# Minibinder variants against a DUF1090 domain-containing protein

The target was a DUF1090 domain-containing protein from Pseudomonadota.

Target sequence: MKLRLTLVLLAFLTAGSASANNDRRECKAELRKLNDALSTNYTSQNHHGYRQAKASRDNLEYKKCASQARKARERVERNGDL

Starting binder sequence: DMEDIRNTVRELISFLIEQIRSGNLDPAEVRRFIFRKKSELIATIERKNPGSPELDDILDAADDAMDAVDAFIDTVLAILN

Computed backbone of the complex, before any changes:
């Protein structure tokens, strides 16, 4: 049991690290861009999008995090035009 | 770098405490201030470390610190309504 769990965790970290690392960077980059947008044009709706993206990041769902952060940032930027 | 992070955290906590002490607590203004200070911190770190191989690690430390502040302030604001 413990040896198989260790090998699975090690294989998971090794096999997924390069792809997950790129997705993690994209997630963090999009969160930073969203943070910049919210610093200028804050709304509670777009703060909710920020919280959703952070929750996805914390669940290691980095592609979802990046998508959610990007969508929220686009909403903030559109609302700033209005 | 770590000093910039600590100073930002100190500033955010001090701002929240002052709003509570003065009776002028406005949750939206606190949240705007947080996002502004996070943006300023990120810009400062990038400005001081252009092309540094350590830049991503420093930004990760800043992200972790700001996430902790976010959680703390969210908790305080929820308690105070």
């Amino acid at each position: 049991m413990k040896l198989r769990l260790t090998l699975v965790l090690l294989a998971f970290l090794t096999a997924g690290s390069a792809s997950a690392n790129n997705d993690r960077r994209e997630c963090k980059a999009e969160l930073r861009k969203l943070n910049d947008a919210l610093s200028t044009n804050y709304t509670s709706q777009n703060h909710h999008g920020y919280r959703q993206a952070k929750a996805s990041r914390d669940n290691l769902e980095y592609k979802k995090c990046a998508s959610q952060a990007r969508k929220a940032r686009e909403r903030v930027e559109r609302n700033g035009d209005l | 770098d770590m000093e910039d992070i600590r100073n930002t955290v100190r500033e955010l906590i001090s701002f929240l405490i002052e709003q509570i002490r003065s009776g002028n607590l406005d949750p939206a203004e606190v949240r705007r201030f947080i996002f502004r200070k996070k943006s300023e911190l990120i810009a400062t770190i990038e400005r001081k470390n252009p092309g540094s191989p350590e830049l991503d690690d420093i930004l990760d430390a800043a992200d972790d610190a700001m996430d902790a502040v976010d959680a703390f302030i969210d908790t305080v604001l929820a308690i105070l309504n």

All structures, and the effect of every mutation, were computed predictions rather than measurements.

## Helices 2 and 3 against the target

The binder mutation p.Asp63Glu, in helix 3, left predicted affinity about level with the starting design, which served as the baseline. The longer side chain traded a salt bridge with target Arg32 for one with target Arg57. Binder Glu46 paired with Arg32 instead, which may have compensated.

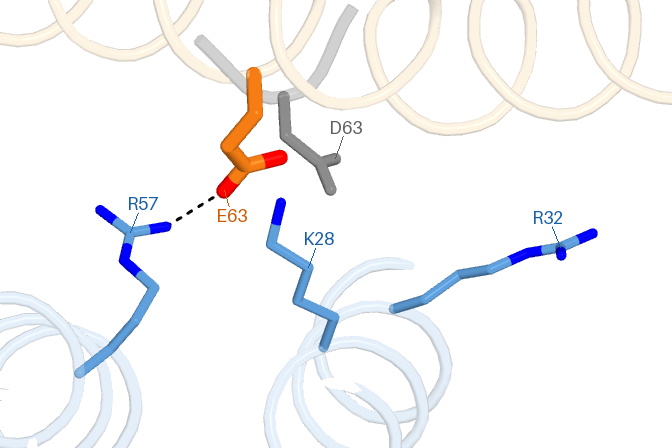
The p.Asp63Glu site, with the old side chain in gray, the new one in orange, and target Lys28, Arg32 and Arg57 in blue. In every panel, a dashed line is a polar contact in that particular model; the discussion ignores those that don't recur across predictions.

In helix 2, p.Phe35Trp was predicted to bind worse. Phe35 had nestled among target Asn35, Leu38, Ser39, Tyr42, His47 and Tyr50, with a backbone hydrogen bond to Asn35. The variant could not be placed reliably, perhaps because the indole was too bulky for this pocket.

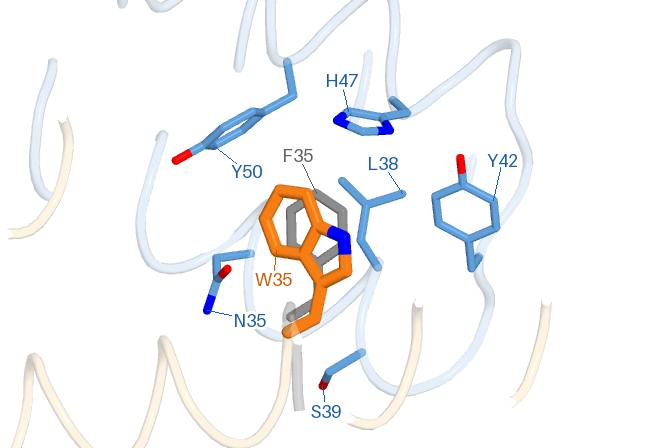
The p.Phe35Trp mutation among target Leu38, Tyr42, His47 and Tyr50.

The variant p.Arg32Gly + p.Phe35Tyr + p.Ile42Val came out roughly even and was not retained. Tyr35 preserved the pocket contacts and added a hydrogen bond to target His47, Gly32 largely lost touch with target Tyr42, and Val42 still leaned on target Arg32. Tyrosine apparently fitted, although gains and losses could have cancelled.

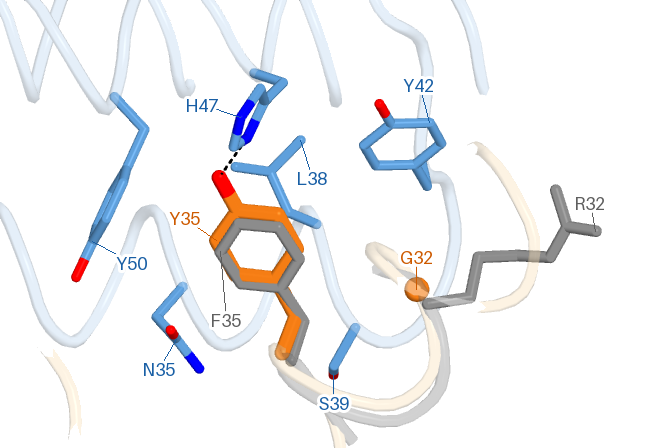
The p.Phe35Tyr and p.Arg32Gly mutations beside target Ser39, Tyr42, His47 and Tyr50.

With p.Lys38Leu, the modelled interaction got weaker. Lys38, in helix 2, had lain against target Asn35 and hydrogen-bonded to target Tyr50. Leucine cannot donate that bond, a plausible cause, but no dependable binding mode emerged to inspect.

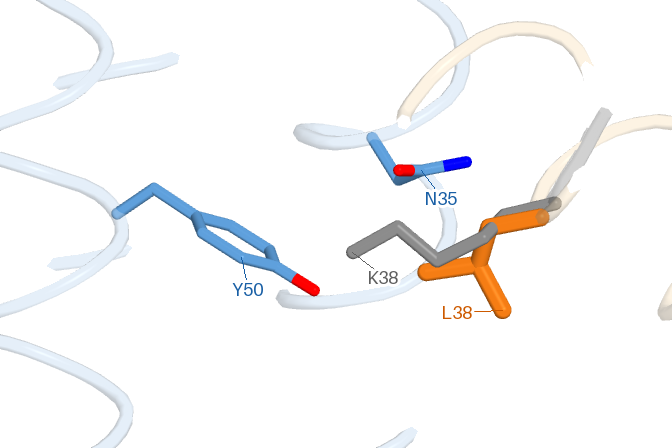
The p.Lys38Leu mutation with target Asn35 and Tyr50.

Predicted affinity hardly moved with p.Ala28Ser + p.Ile42Trp + p.Asp67Trp, so the baseline stayed. Ser28, like alanine, only grazed target Tyr42, and Trp42 maintained contact with target Arg32. Trp67 replaced salt bridges to target Lys54 and Arg57 with packing against both and Asp58, while binder Lys38 gained a hydrogen bond to target Asn35. These contacts may have offset the lost charge pairing.

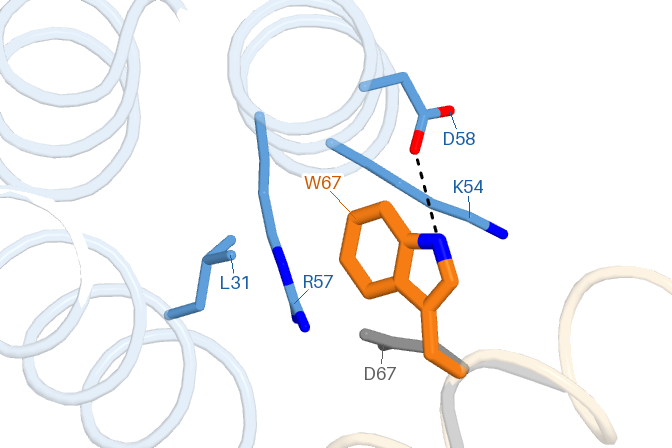
The p.Asp67Trp mutation near target Lys54, Arg57 and Asp58, with the old binder superposed on the new pose.

The single mutation p.Asp67Gln came out behind in the prediction, and its position on the target was uncertain. It removed the helix 3 carboxylate that had paired with target Lys54 and Arg57, presumably without offering tryptophan's broad packing surface in return.

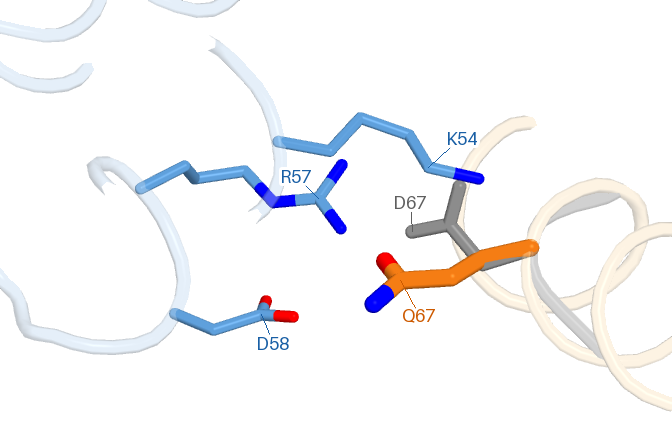
The p.Asp67Gln variant superposed on the earlier pose, near target Lys54, Arg57 and Asp58.

The combination p.Phe35Ile + p.Arg36Met + p.Asp74Thr was predicted to bind far worse. It removed the aromatic ring from the pocket, replaced an arginine that only brushed target Ser39, and eliminated the acid paired with target Arg51. No reliable complex resulted, and the loss could not be assigned to one mutation.

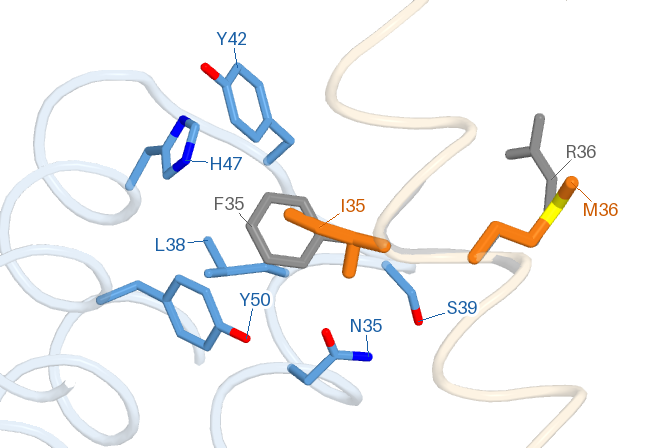
The p.Phe35Ile and p.Arg36Met mutations superposed on the earlier pose, near target Ser39, Tyr42, His47 and Tyr50.

## Helix 2 and the target's aromatic patch

With p.Arg31Tyr, predicted affinity was much higher, and this variant became the baseline. Arg31 had rested on target Tyr42 and His47 but held its positive charge close to target Arg51. Tyr31 retained both contacts and hydrogen-bonded to Arg51, probably turning a repulsion into an attraction. Elsewhere, binder Ile42 lost contact with target Arg32.

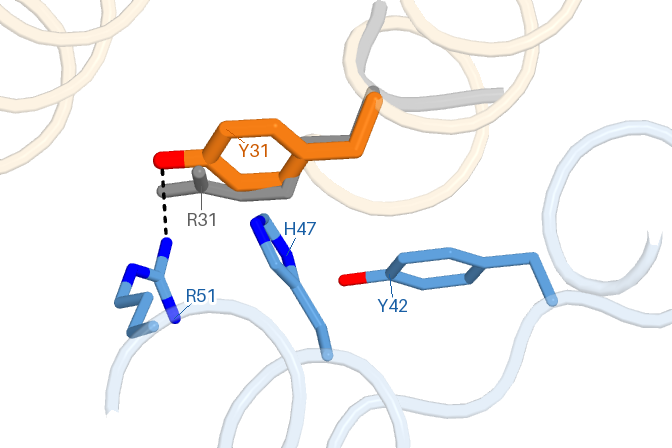
The p.Arg31Tyr mutation with target Tyr42, His47 and Arg51.

On the Tyr31 baseline, p.Lys38Leu came out far behind in the prediction. Leucine still touched target Asn35 but lacked the hydrogen bond to Tyr50. Binder Ser39 also lost a hydrogen bond to target Asn35, and binder Leu59 left target Arg32. New contacts from binder Ile42 and Asp70, to target Arg32 and Arg51 respectively, evidently did not compensate.

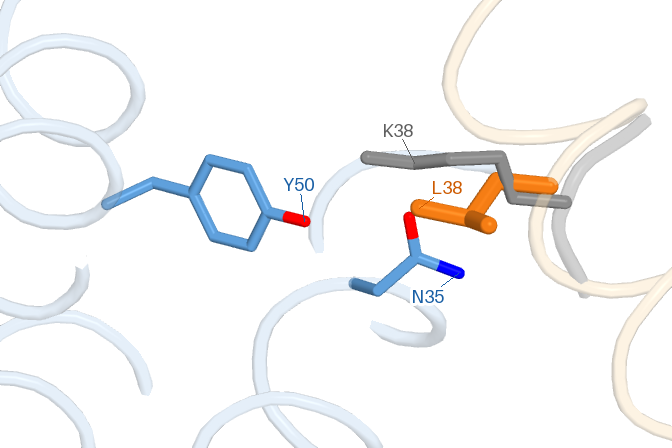
The p.Lys38Leu mutation beside target Asn35 and Tyr50.

A polar replacement, p.Lys38Gln, weakened the modelled interaction. Glutamine likewise stayed against target Asn35 without bonding to Tyr50, although binder Ile42 regained target Arg32. Polarity alone thus seemed insufficient, suggesting that lysine's reach or charge mattered.

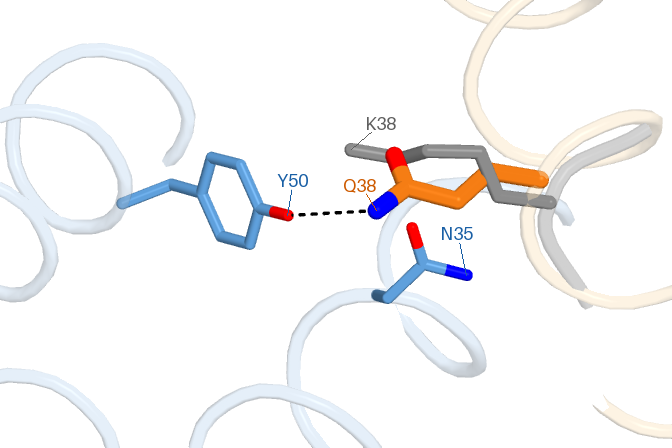
The p.Lys38Gln mutation beside target Asn35 and Tyr50.

For p.Phe35Gln, predicted affinity was much lower, and the binder had no convincing placement. A flexible amide was probably a poor substitute for a phenyl ring among target Leu38, Tyr42, His47 and Tyr50. Together with the tryptophan result, this suggested that the pocket selected for both size and hydrophobicity.

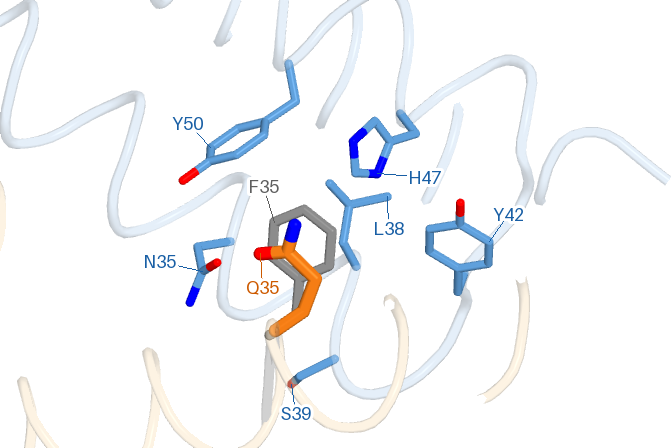
The p.Phe35Gln mutation among target Leu38, Tyr42, His47 and Tyr50.

## The pocket and its flanks

In helix 3, p.Leu59Phe was predicted to bind worse. Leu59 had touched only target Arg32, whereas Phe59 also reached target Leu31 and Asn35, and the binder shifted. Accommodating the ring may have disturbed the fit elsewhere, despite the broader local contact.

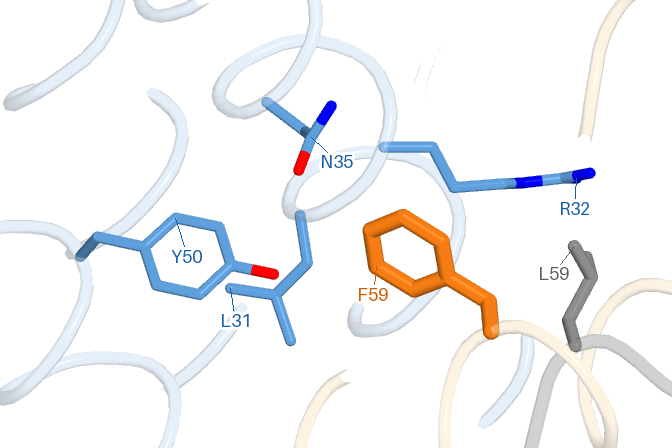
The p.Leu59Phe mutation near target Leu31, Arg32 and Asn35, with the old binder superposed on the new pose.

The variant p.Leu12Val + p.Arg32Gln + p.Asp70Glu came out ahead in the prediction, and all three mutations entered the baseline. Gln32 kept arginine's contact with target Tyr42, settled against target Ser39, and hydrogen-bonded to the backbone of that serine and Thr40. Glu70 kept the salt bridge to target Lys54, adding another to Arg51 and a hydrogen bond to His47, plausibly through its extra length. Position 12, in helix 1, made no persistent target contact with either side chain, and binder Ile42 replaced Leu59 against target Arg32. The individual contributions were not separated.

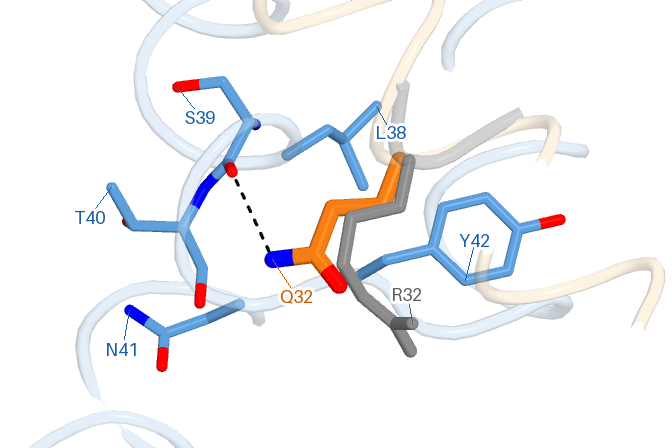
The p.Arg32Gln mutation alongside target Ser39, Thr40 and Tyr42.

The modelled interaction got much weaker with p.Gln32Arg + p.Phe35Met + p.Glu70Leu. Restoring binder Arg32 forfeited the hydrogen bonds to the target backbone, and Met35 occupied the pocket without reaching target Tyr42. Leu70 merely skimmed target Tyr50 and Lys54, with none of glutamate's polar bonds. Any of these losses could have contributed.

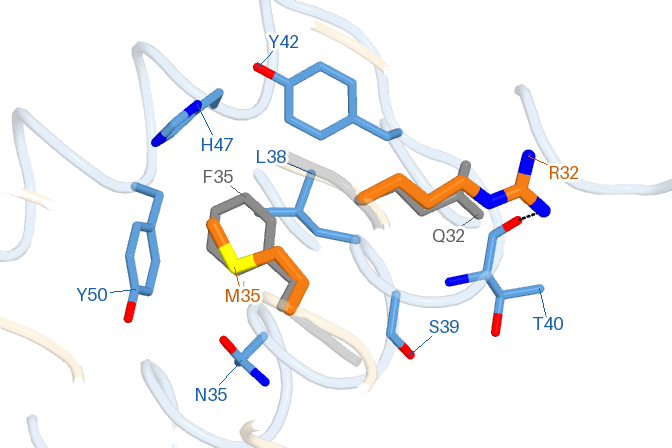
The p.Phe35Met and p.Gln32Arg mutations near target Ser39, Thr40, Tyr42 and His47.

Alone, p.Arg36Met made no appreciable difference to predicted affinity and was not kept. Methionine sat more fully against target Ser39 than arginine had. This tolerance hinted that the earlier triple variant containing it had suffered from its changes at 35 or 74, though the baseline differed.

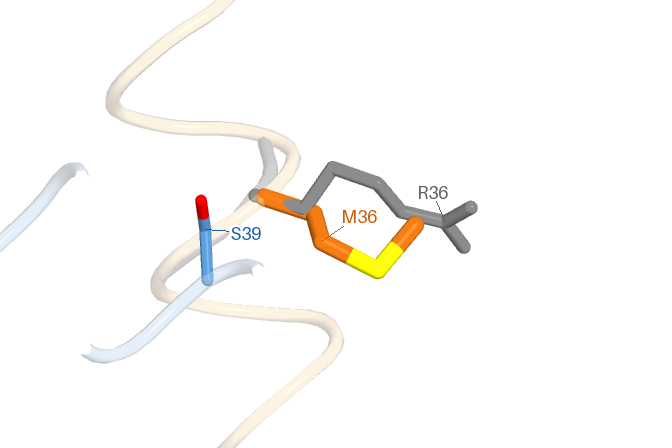
The p.Arg36Met mutation next to target Ser39.

The helix 2 mutation p.Ile34Lys was predicted to bind better and was carried forward. Ile34 had made no lasting target contact, and Lys34 only grazed target Asn35 and Tyr50, so the contacts did not explain the gain.

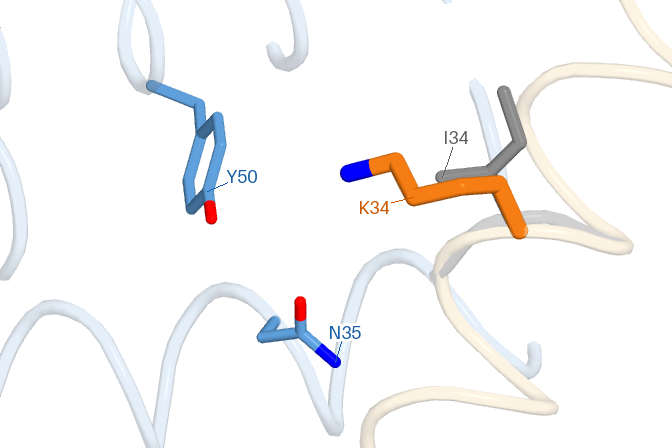
The p.Ile34Lys mutation near target Asn35 and Tyr50.

## The interface as a whole

The best design carried p.Leu12Val + p.Arg31Tyr + p.Arg32Gln + p.Ile34Lys + p.Asp70Glu. It had a confidently modelled interface and was predicted to bind far better than the starting design.

Final binder sequence: DMEDIRNTVREVISFLIEQIRSGNLDPAEVYQFKFRKKSELIATIERKNPGSPELDDILDAADDAMDAVEAFIDTVLAILN

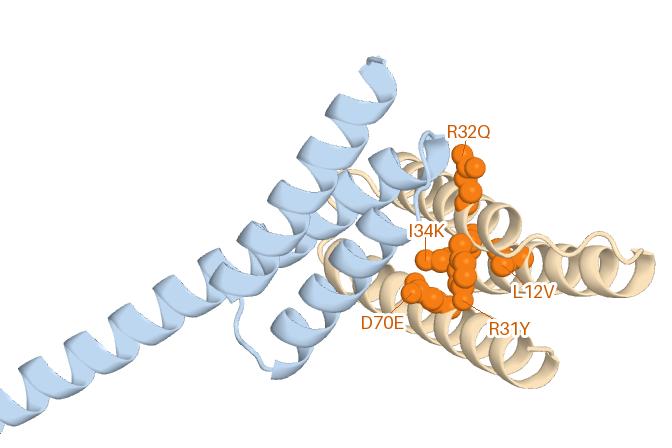
The final complex, with the target in pale blue, the binder in pale orange, and side chains differing from the start as orange spheres.

On binder helix 2, the predictions favored Phe35 in the pocket lined by target Leu38, Tyr42, His47 and Tyr50, and an uncharged, hydrogen-bonding Tyr31 beside target Arg51. They also preferred lysine at 34 and 38, although Lys38 no longer bonded to target Tyr50 in the final model. Gln32, which reached the target backbone, was favored as part of a combination.

On helix 3, the favored design set acids against the target's basic residues: Asp60 against Arg24 and Lys28, Asp67 against Lys54 and Arg57, Glu70 against Arg51 and Lys54, and Asp74 against Arg51. The predictions argued against arginine at binder position 31, tryptophan or glutamine at 35, leucine or glutamine at 38, phenylalanine at 59, and glutamine at 67.